# Side-chain swaps in a minibinder against an Endozoicomonas DUF5329 protein

The target is a DUF5329 domain-containing protein from Endozoicomonas.

Target sequence: MKIFSLTFLLLINISVLNNAYAETPSSEIDHLIAYVARSNCDFIRNGSSHPSSEAVEHMQNKYKYFRKKIKTAEQFIEMSASKSTLSGKPYWIKCPDRKEVPSQAWLLEELSRYRQNK

Starting minibinder: MATLEELLRQIKKILKFLKMLLEEYPGNIVLNFLVSQARDLISYARSVKNPKKVQKAINKFIKIIAKAFGMTEEEFLKLLDENVDDVDDDEVE

Predicted structure:
Amino acid sequence: MKIFSLTFLLLINISVLNNAYAETPSSEIDHLIAYVARSNCDFIRNGSSHPSSEAVEHMQNKYKYFRKKIKTAEQFIEMSASKSTLSGKPYWIKCPDRKEVPSQAWLLEELSRYRQNK
Amino acid sequence: MATLEELLRQIKKILKFLKMLLEEYPGNIVLNFLVSQARDLISYARSVKNPKKVQKAINKFIKIIAKAFGMTEEEFLKLLDENVDDVDDDEVE
């Protein structure tokens, strides 16, 4: 099967490469932004509470600014949604009937669920 | 040592200047980021109410702005003073 030794291996490699693009960091980041946008939670930055629409805008501004450095969803969370650039103060999430949690932990938990449910 | 009120006025002066530039260059990614950071810094100053911590955050902000504009911090502060009058507490958001 000579037509198959090298050409067959190339076809297998193409299939593996196609699967490698199924779940990109951009897809994961888009999911996290949508997750924030659909939440019924308050987003606390520097002692001020913000609705989800303002939180999305703020995260997107930071994401655009840090875009060259952000290669993974974890980096997106760390650089755009976890803490103040100027004060270093952590961001918090307050959902109805739940205790405040760090924004970073809340988003990492959702990232984990998203990855598991694919 | 500057009071918390003096530091808040300085942050609002910076915000006013950045918003004036954003009107000249709408959609600029760097200016949008800097405006959002100025607003966050105002919230931080009102929340923490500690002049030393606020001054430290302002110094970091000035360093970031000066680097973004390709000038020294001293040059930026002079530019700011030349183009923006003092502001009161309710003039800028």

All structures and binding effects described here are computed predictions, not experimental findings.

## Design 1: V30Y

V30, in binder helix 2, rests against the target's Y65. How does V30Y compare with the starting design, which serves as the reference?

It scores far below the reference and is dropped. Y30 still lies against target Y65, so the contacts alone don't explain the fall. The ring may be too bulky for a space that suits valine.

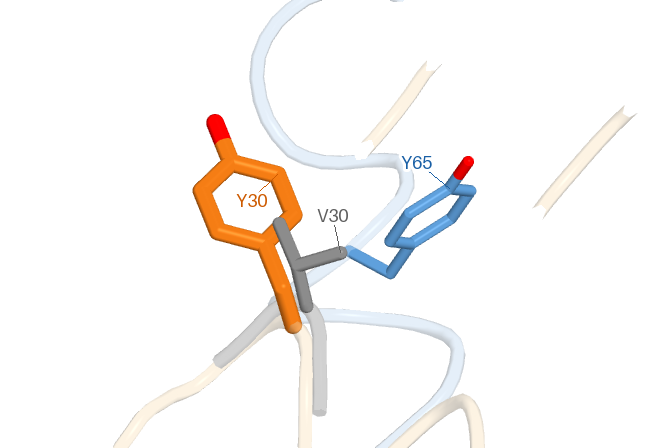
V30Y beside target Y65, with the old side chain in gray, the new one in orange and the target residue in blue. Here and below, any dashes link polar atoms that lie close in one sampled model; a bond that most other predictions lack is treated as absent in the text.

## Design 2: I29D

I29, also in binder helix 2, leans on target K64. What happens when I29D puts a negative charge there?

The design scores about level with the reference, which stays. D29 remains against K64 and forms a salt bridge with target R67, while binder V30 loses touch with target Y65. The gain and the loss may cancel.

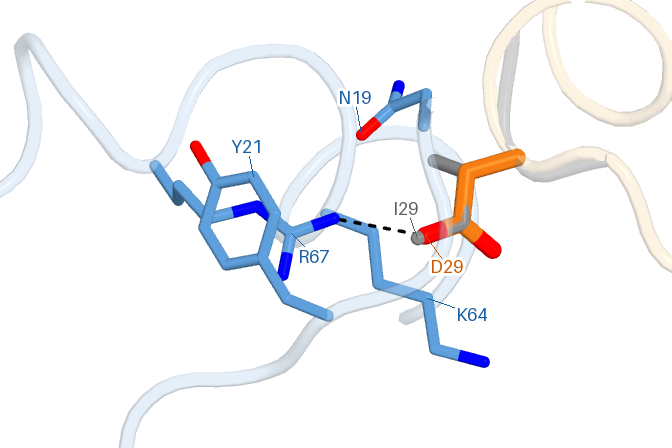
I29D with target N19, Y21, K64 and R67, the old binder overlaid on the new pose.

## Design 3: D40H

D40, in binder helix 2, makes a salt bridge with target R45, a hydrogen bond to H58 and a backbone hydrogen bond with N46. What does D40H do?

It scores far below the reference, so aspartate stays. The binder sits differently, and H40 has no stable partner. Histidine is larger and mostly neutral, so it probably cannot replace a carboxylate paired with arginine.

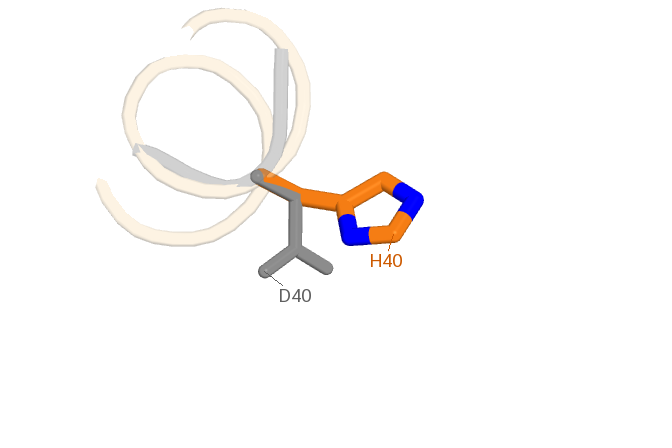
D40H, the old binder overlaid on the new pose, with no target residue near enough to draw.

## Design 4: K60Q

From binder helix 3, K60 hydrogen-bonds to the backbone of target T85 and lies along L86. How does K60Q fare?

This swap scores far below the reference and is not kept. Q60 retains the L86 contact but loses the hydrogen bond. Lysine's reach and charged tip likely suit that backbone better than a shorter, neutral amide does.

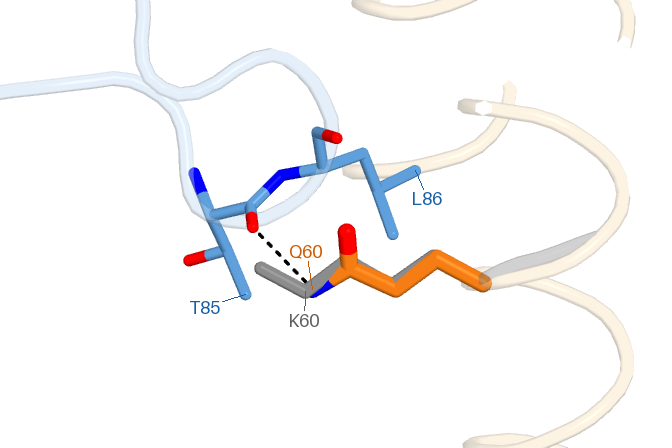
K60Q with target T85 and L86, the old binder overlaid on the new pose.

## Design 5: F61E

F61, in binder helix 3, presses its ring against target L86. What comes of F61E?

The reference holds, with this design scoring far below it. E61 still meets L86, but burying a charge against leucine is probably costly. Binder D40 and S43 also lose their hydrogen bonds with target N46 and S48, respectively, though binder L21 gains contact with target I12.

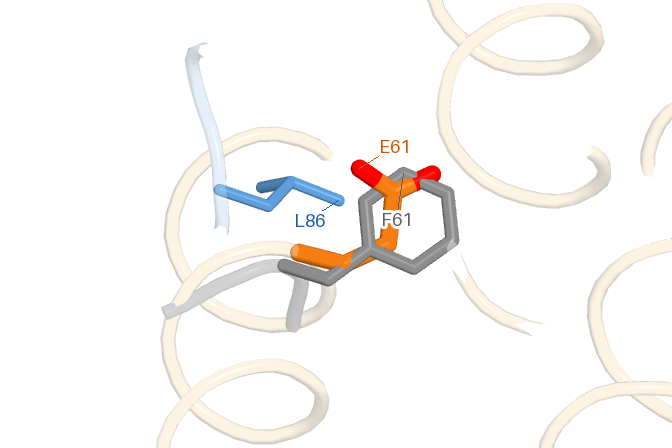
F61E with target L86, the old binder overlaid on the new pose.

## Design 6: I64L

I64, in binder helix 3, only grazes target Y65, T85 and L86. What is the effect of I64L?

The two designs score about the same, and isoleucine stays. L64 brushes Y65 and L86. With so little contact, the exact branching of the side chain seems unimportant.

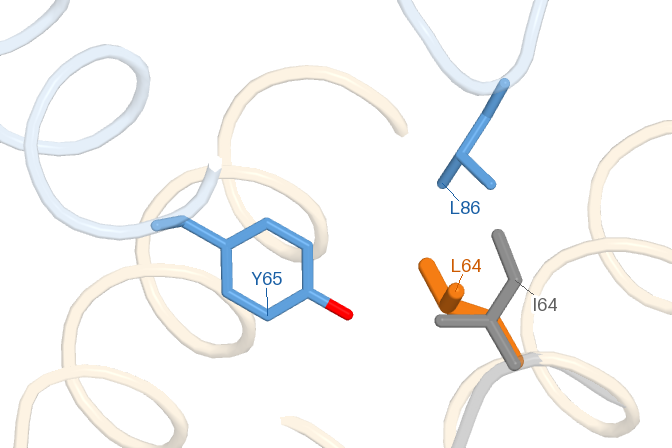
I64L with target Y65 and L86, the old binder overlaid on the new pose.

## Design 7: D40L

Binder D40 links helix 2 to target R45, N46 and H58. What if D40L substitutes a hydrophobic side chain of similar shape?

The result scores far below the reference and is discarded. The binder adopts another pose, in which L40 makes no lasting contact. Shape alone appears insufficient, since leucine's side chain offers neither charge nor hydrogen bonds.

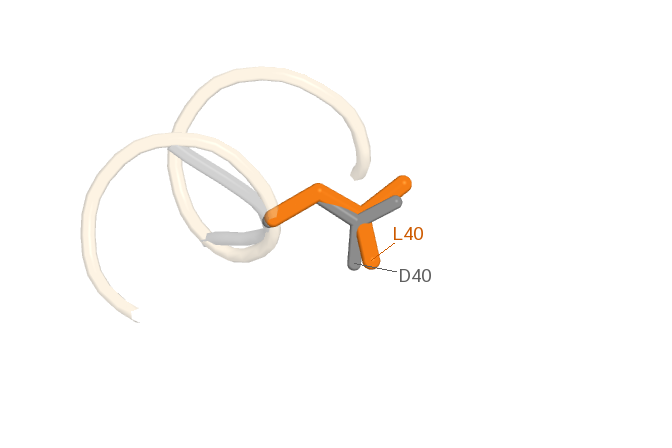
D40L, the old binder overlaid on the new pose, with no target residue near enough to draw.

## Design 8: D40F

How does the binder respond when D40F sets an aromatic ring where aspartate bonds with target R45, N46 and H58?

It scores far below the reference, which keeps D40. The binder cannot be placed reliably on the target, so there are no new contacts to read. A large nonpolar ring is presumably a poor match for this polar site.

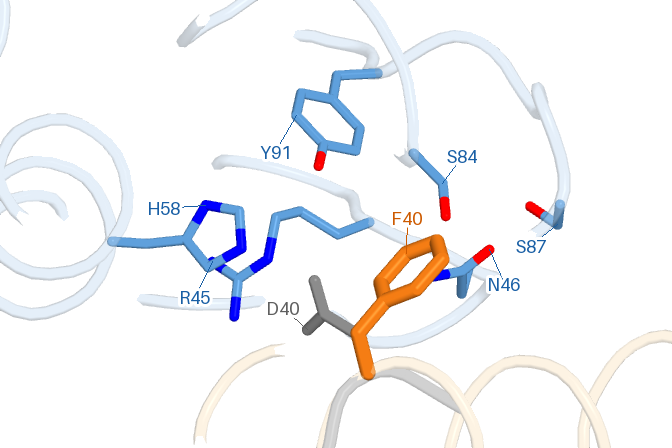
D40F overlaid on the earlier design's pose, among target R45, N46, H58, S84, S87 and Y91.

## Design 9: D40T

What does D40T do, with a small polar side chain replacing the binder's link to target R45, N46 and H58?

It too scores far below the reference and is dropped, and no dependable binding arrangement emerges. A hydroxyl can hydrogen-bond but cannot form a salt bridge. All these replacements for D40 lack its carboxylate, the likely common cause.

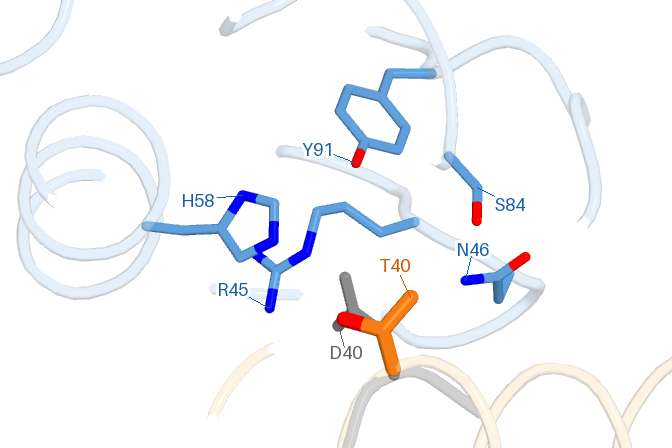
D40T overlaid on the earlier design's pose, among target R45, N46, H58, S84 and Y91.

## Design 10: N28S

N28, in the binder loop before helix 2, has no consistent contact with the target. How does N28S compare?

It scores above the reference and takes its place. S28 hydrogen-bonds to the backbone of target V16 and makes a backbone hydrogen bond with N19. Elsewhere, binder E24 meets target F4, binder V30 meets target V16, and the backbones of binder F69 and target N13 form a hydrogen bond. The compact serine may let this N-terminal stretch of the target settle against the binder.

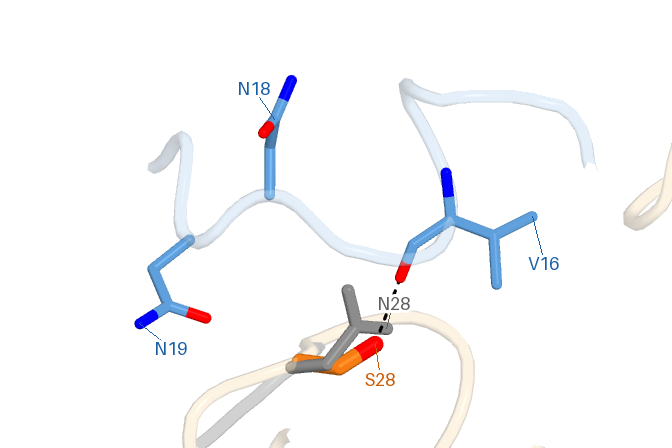
N28S with target V16, N18 and N19, the old binder overlaid on the new pose.

## Design 11: Q37E

Q37, in binder helix 2, lightly touches target H58, K62, T85 and L86. What follows from Q37E?

This design scores above the reference, so Q37E is carried forward with N28S. E37 has the same faint contacts, and binder E24 loses target F4, neither of which explains the gain. One possibility is attraction between the new negative charge and target K62.

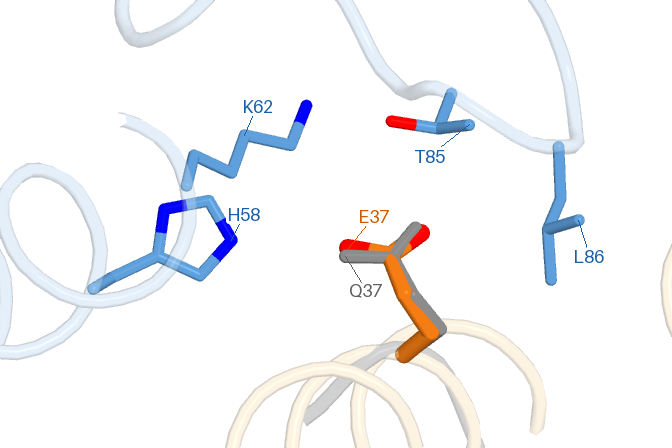
Q37E among target H58, K62, T85 and L86.

## Design 12: I29D

In the current reference, binder I29 lies against target A20, K64 and Y65. What does I29D do in this setting?

It again scores roughly even with the reference and is not adopted. D29 keeps only K64 and forms no salt bridge this time. Isoleucine's additional packing seems to contribute little.

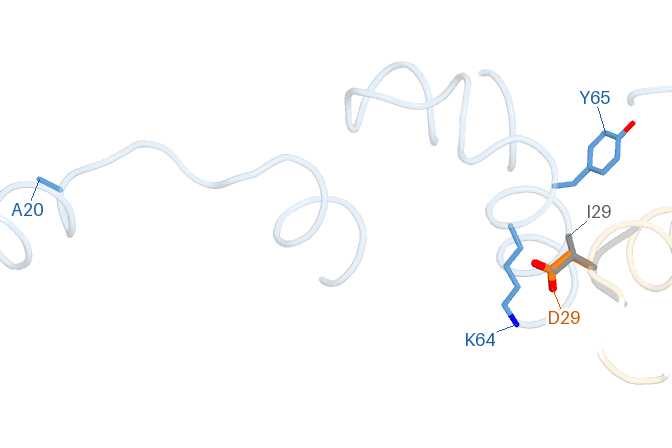
I29D beside target A20, K64 and Y65.

## Design 13: I29M

What if I29M puts a longer, flexible side chain where binder helix 2 meets target A20, K64 and Y65?

The swap scores below the reference, so I29 remains. M29 keeps K64 but exchanges A20 and Y65 for target N19 and Y21, while binder D40 gains a backbone hydrogen bond with target N46. These contacts give no clear cause, though methionine's length may be awkward here.

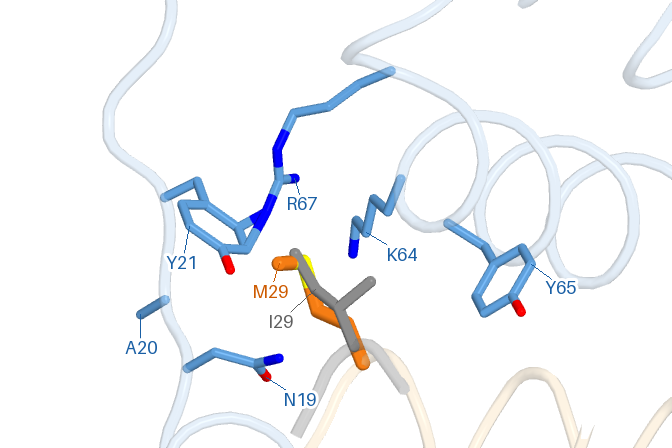
I29M among target N19, A20, Y21, K64, Y65 and R67.

## Design 14: L41T

L41, in binder helix 2, sits against target L86. Where does L41T land?

It scores below the reference and is set aside. T41 hardly reaches L86, although binder D40 picks up a backbone hydrogen bond with target N46. The shorter, more polar threonine probably leaves the target's leucine less well covered.

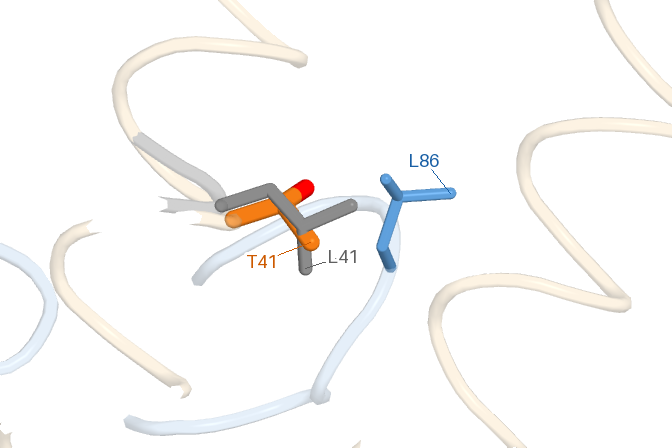
L41T beside target L86.

## Design 15: Y44I

Y44, in binder helix 2, lies across target N46, S87 and K89. What is the result of Y44I?

It scores on a par with the reference, and tyrosine stays. I44 keeps N46 and S87 and trades K89 for target L86, while binder S47 gains a hydrogen bond to the N46 backbone. The new contacts may make up for the missing ring.

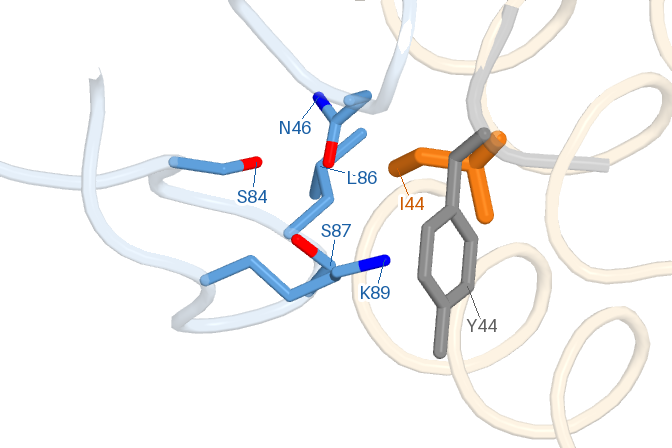
Y44I among target N46, S84, L86, S87 and K89.

## Design 16: I64L

In binder helix 3, I64 still skims target Y65, T85 and L86. How does I64L fare alongside N28S and Q37E?

The design scores much like the reference, which is retained. L64 touches the same residues just as lightly, again suggesting that either isomer fits.

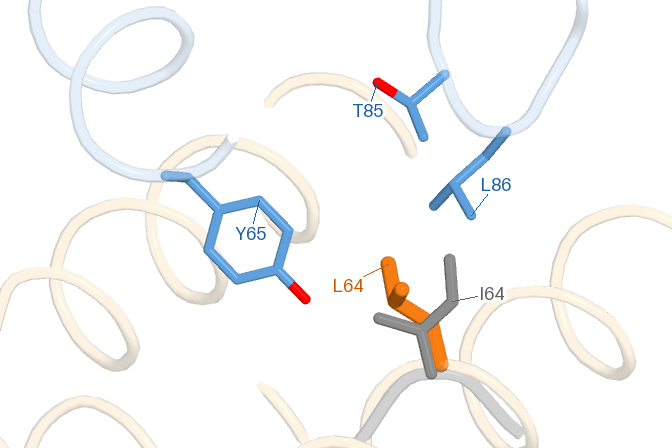
I64L beside target Y65, T85 and L86.

## Design 17: A57S

A57, in binder helix 3, makes only slight contact with target L86. What happens when A57S adds a hydroxyl?

The swap scores about even with the reference and is not carried forward. S57 rests more fully against L86, but a polar group probably gains little from touching leucine.

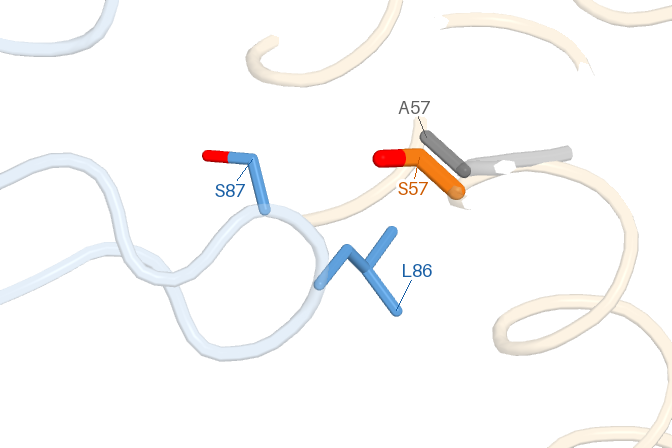
A57S beside target L86 and S87.

## Design 18: A68D

A68, in binder helix 3, just brushes target N13 and V16. What does A68D do?

Scoring above the reference, it becomes the new one, with N28S and Q37E retained. D68 lies against target Y65 and hydrogen-bonds to it. A carboxylate is a good acceptor for tyrosine's hydroxyl, which likely accounts for the gain.

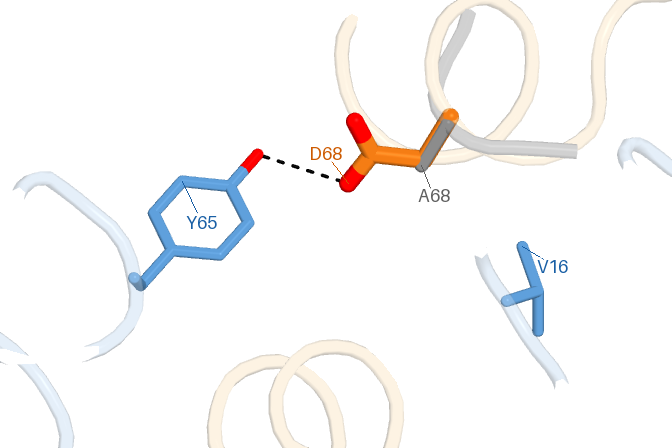
A68D beside target V16 and Y65.

## Design 19: D68I

Binder D68 both touches target Y65 and hydrogen-bonds to it. How does D68I compare?

It scores far below the reference, so D68 stays. I68 still touches Y65 without the hydrogen bond, which suggests that the bond matters more than the packing.

Other shifts may contribute. Binder S28 moves its hydrogen bond from the backbone of target V16 to that of L17, and binder Y25 gains target I14 and N18. Binder L31 and A57 lose target V16 and L86, respectively.

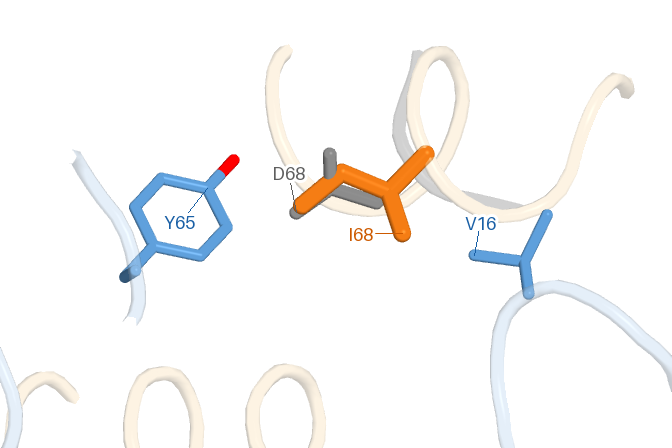
D68I beside target V16 and Y65.

## Which design comes out best?

The design carrying N28S, Q37E and A68D is the best overall. It scores far above the start, and its interface is predicted with confidence.

Final sequence: MATLEELLRQIKKILKFLKMLLEEYPGSIVLNFLVSEARDLISYARSVKNPKKVQKAINKFIKIIAKDFGMTEEEFLKLLDENVDDVDDDEVE

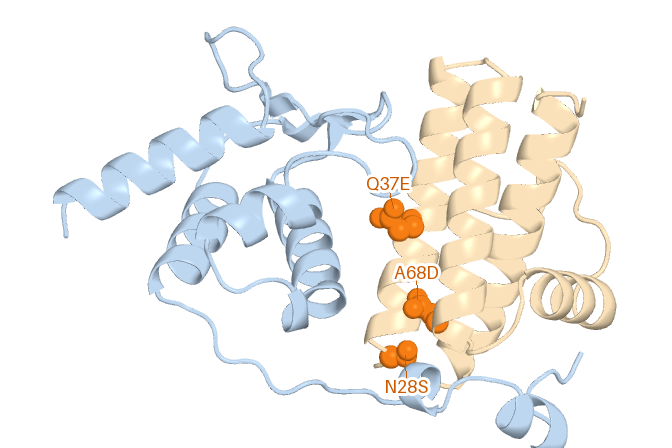
The whole final complex, with the target in pale blue, the binder in pale orange and the side chains changed by N28S, Q37E and A68D as orange spheres.

## What does this target want from a binder?

The predictions favor well-placed polar groups. The clearest is binder D40, facing target R45 and H58, where histidine, leucine, phenylalanine and threonine all score far below aspartate. They also favor binder K60 reaching the backbone of target T85, binder D68 bonding to target Y65, and a small serine at binder position 28 beside the backbone of target V16. At binder position 37, near target K62, glutamate is preferred to glutamine.

Around target L86, the predictions favor hydrophobic cover from binder L41 and F61. Binder V30 suits target Y65, and binder F33 lies against target K62, Y65 and F66. Binder F17, M20, L21, F69, M71 and L79 meet hydrophobic residues near the target's N-terminus, though their contributions, like that of F33, are untested.

Binder positions 44, 57 and 64 tolerate the swaps tried, and position 29 accepts aspartate but scores lower with methionine. Beyond preserving the polar bonds, the predictions argue against a bulky ring at binder position 30, a short polar side chain at 41 and a negative charge at 61.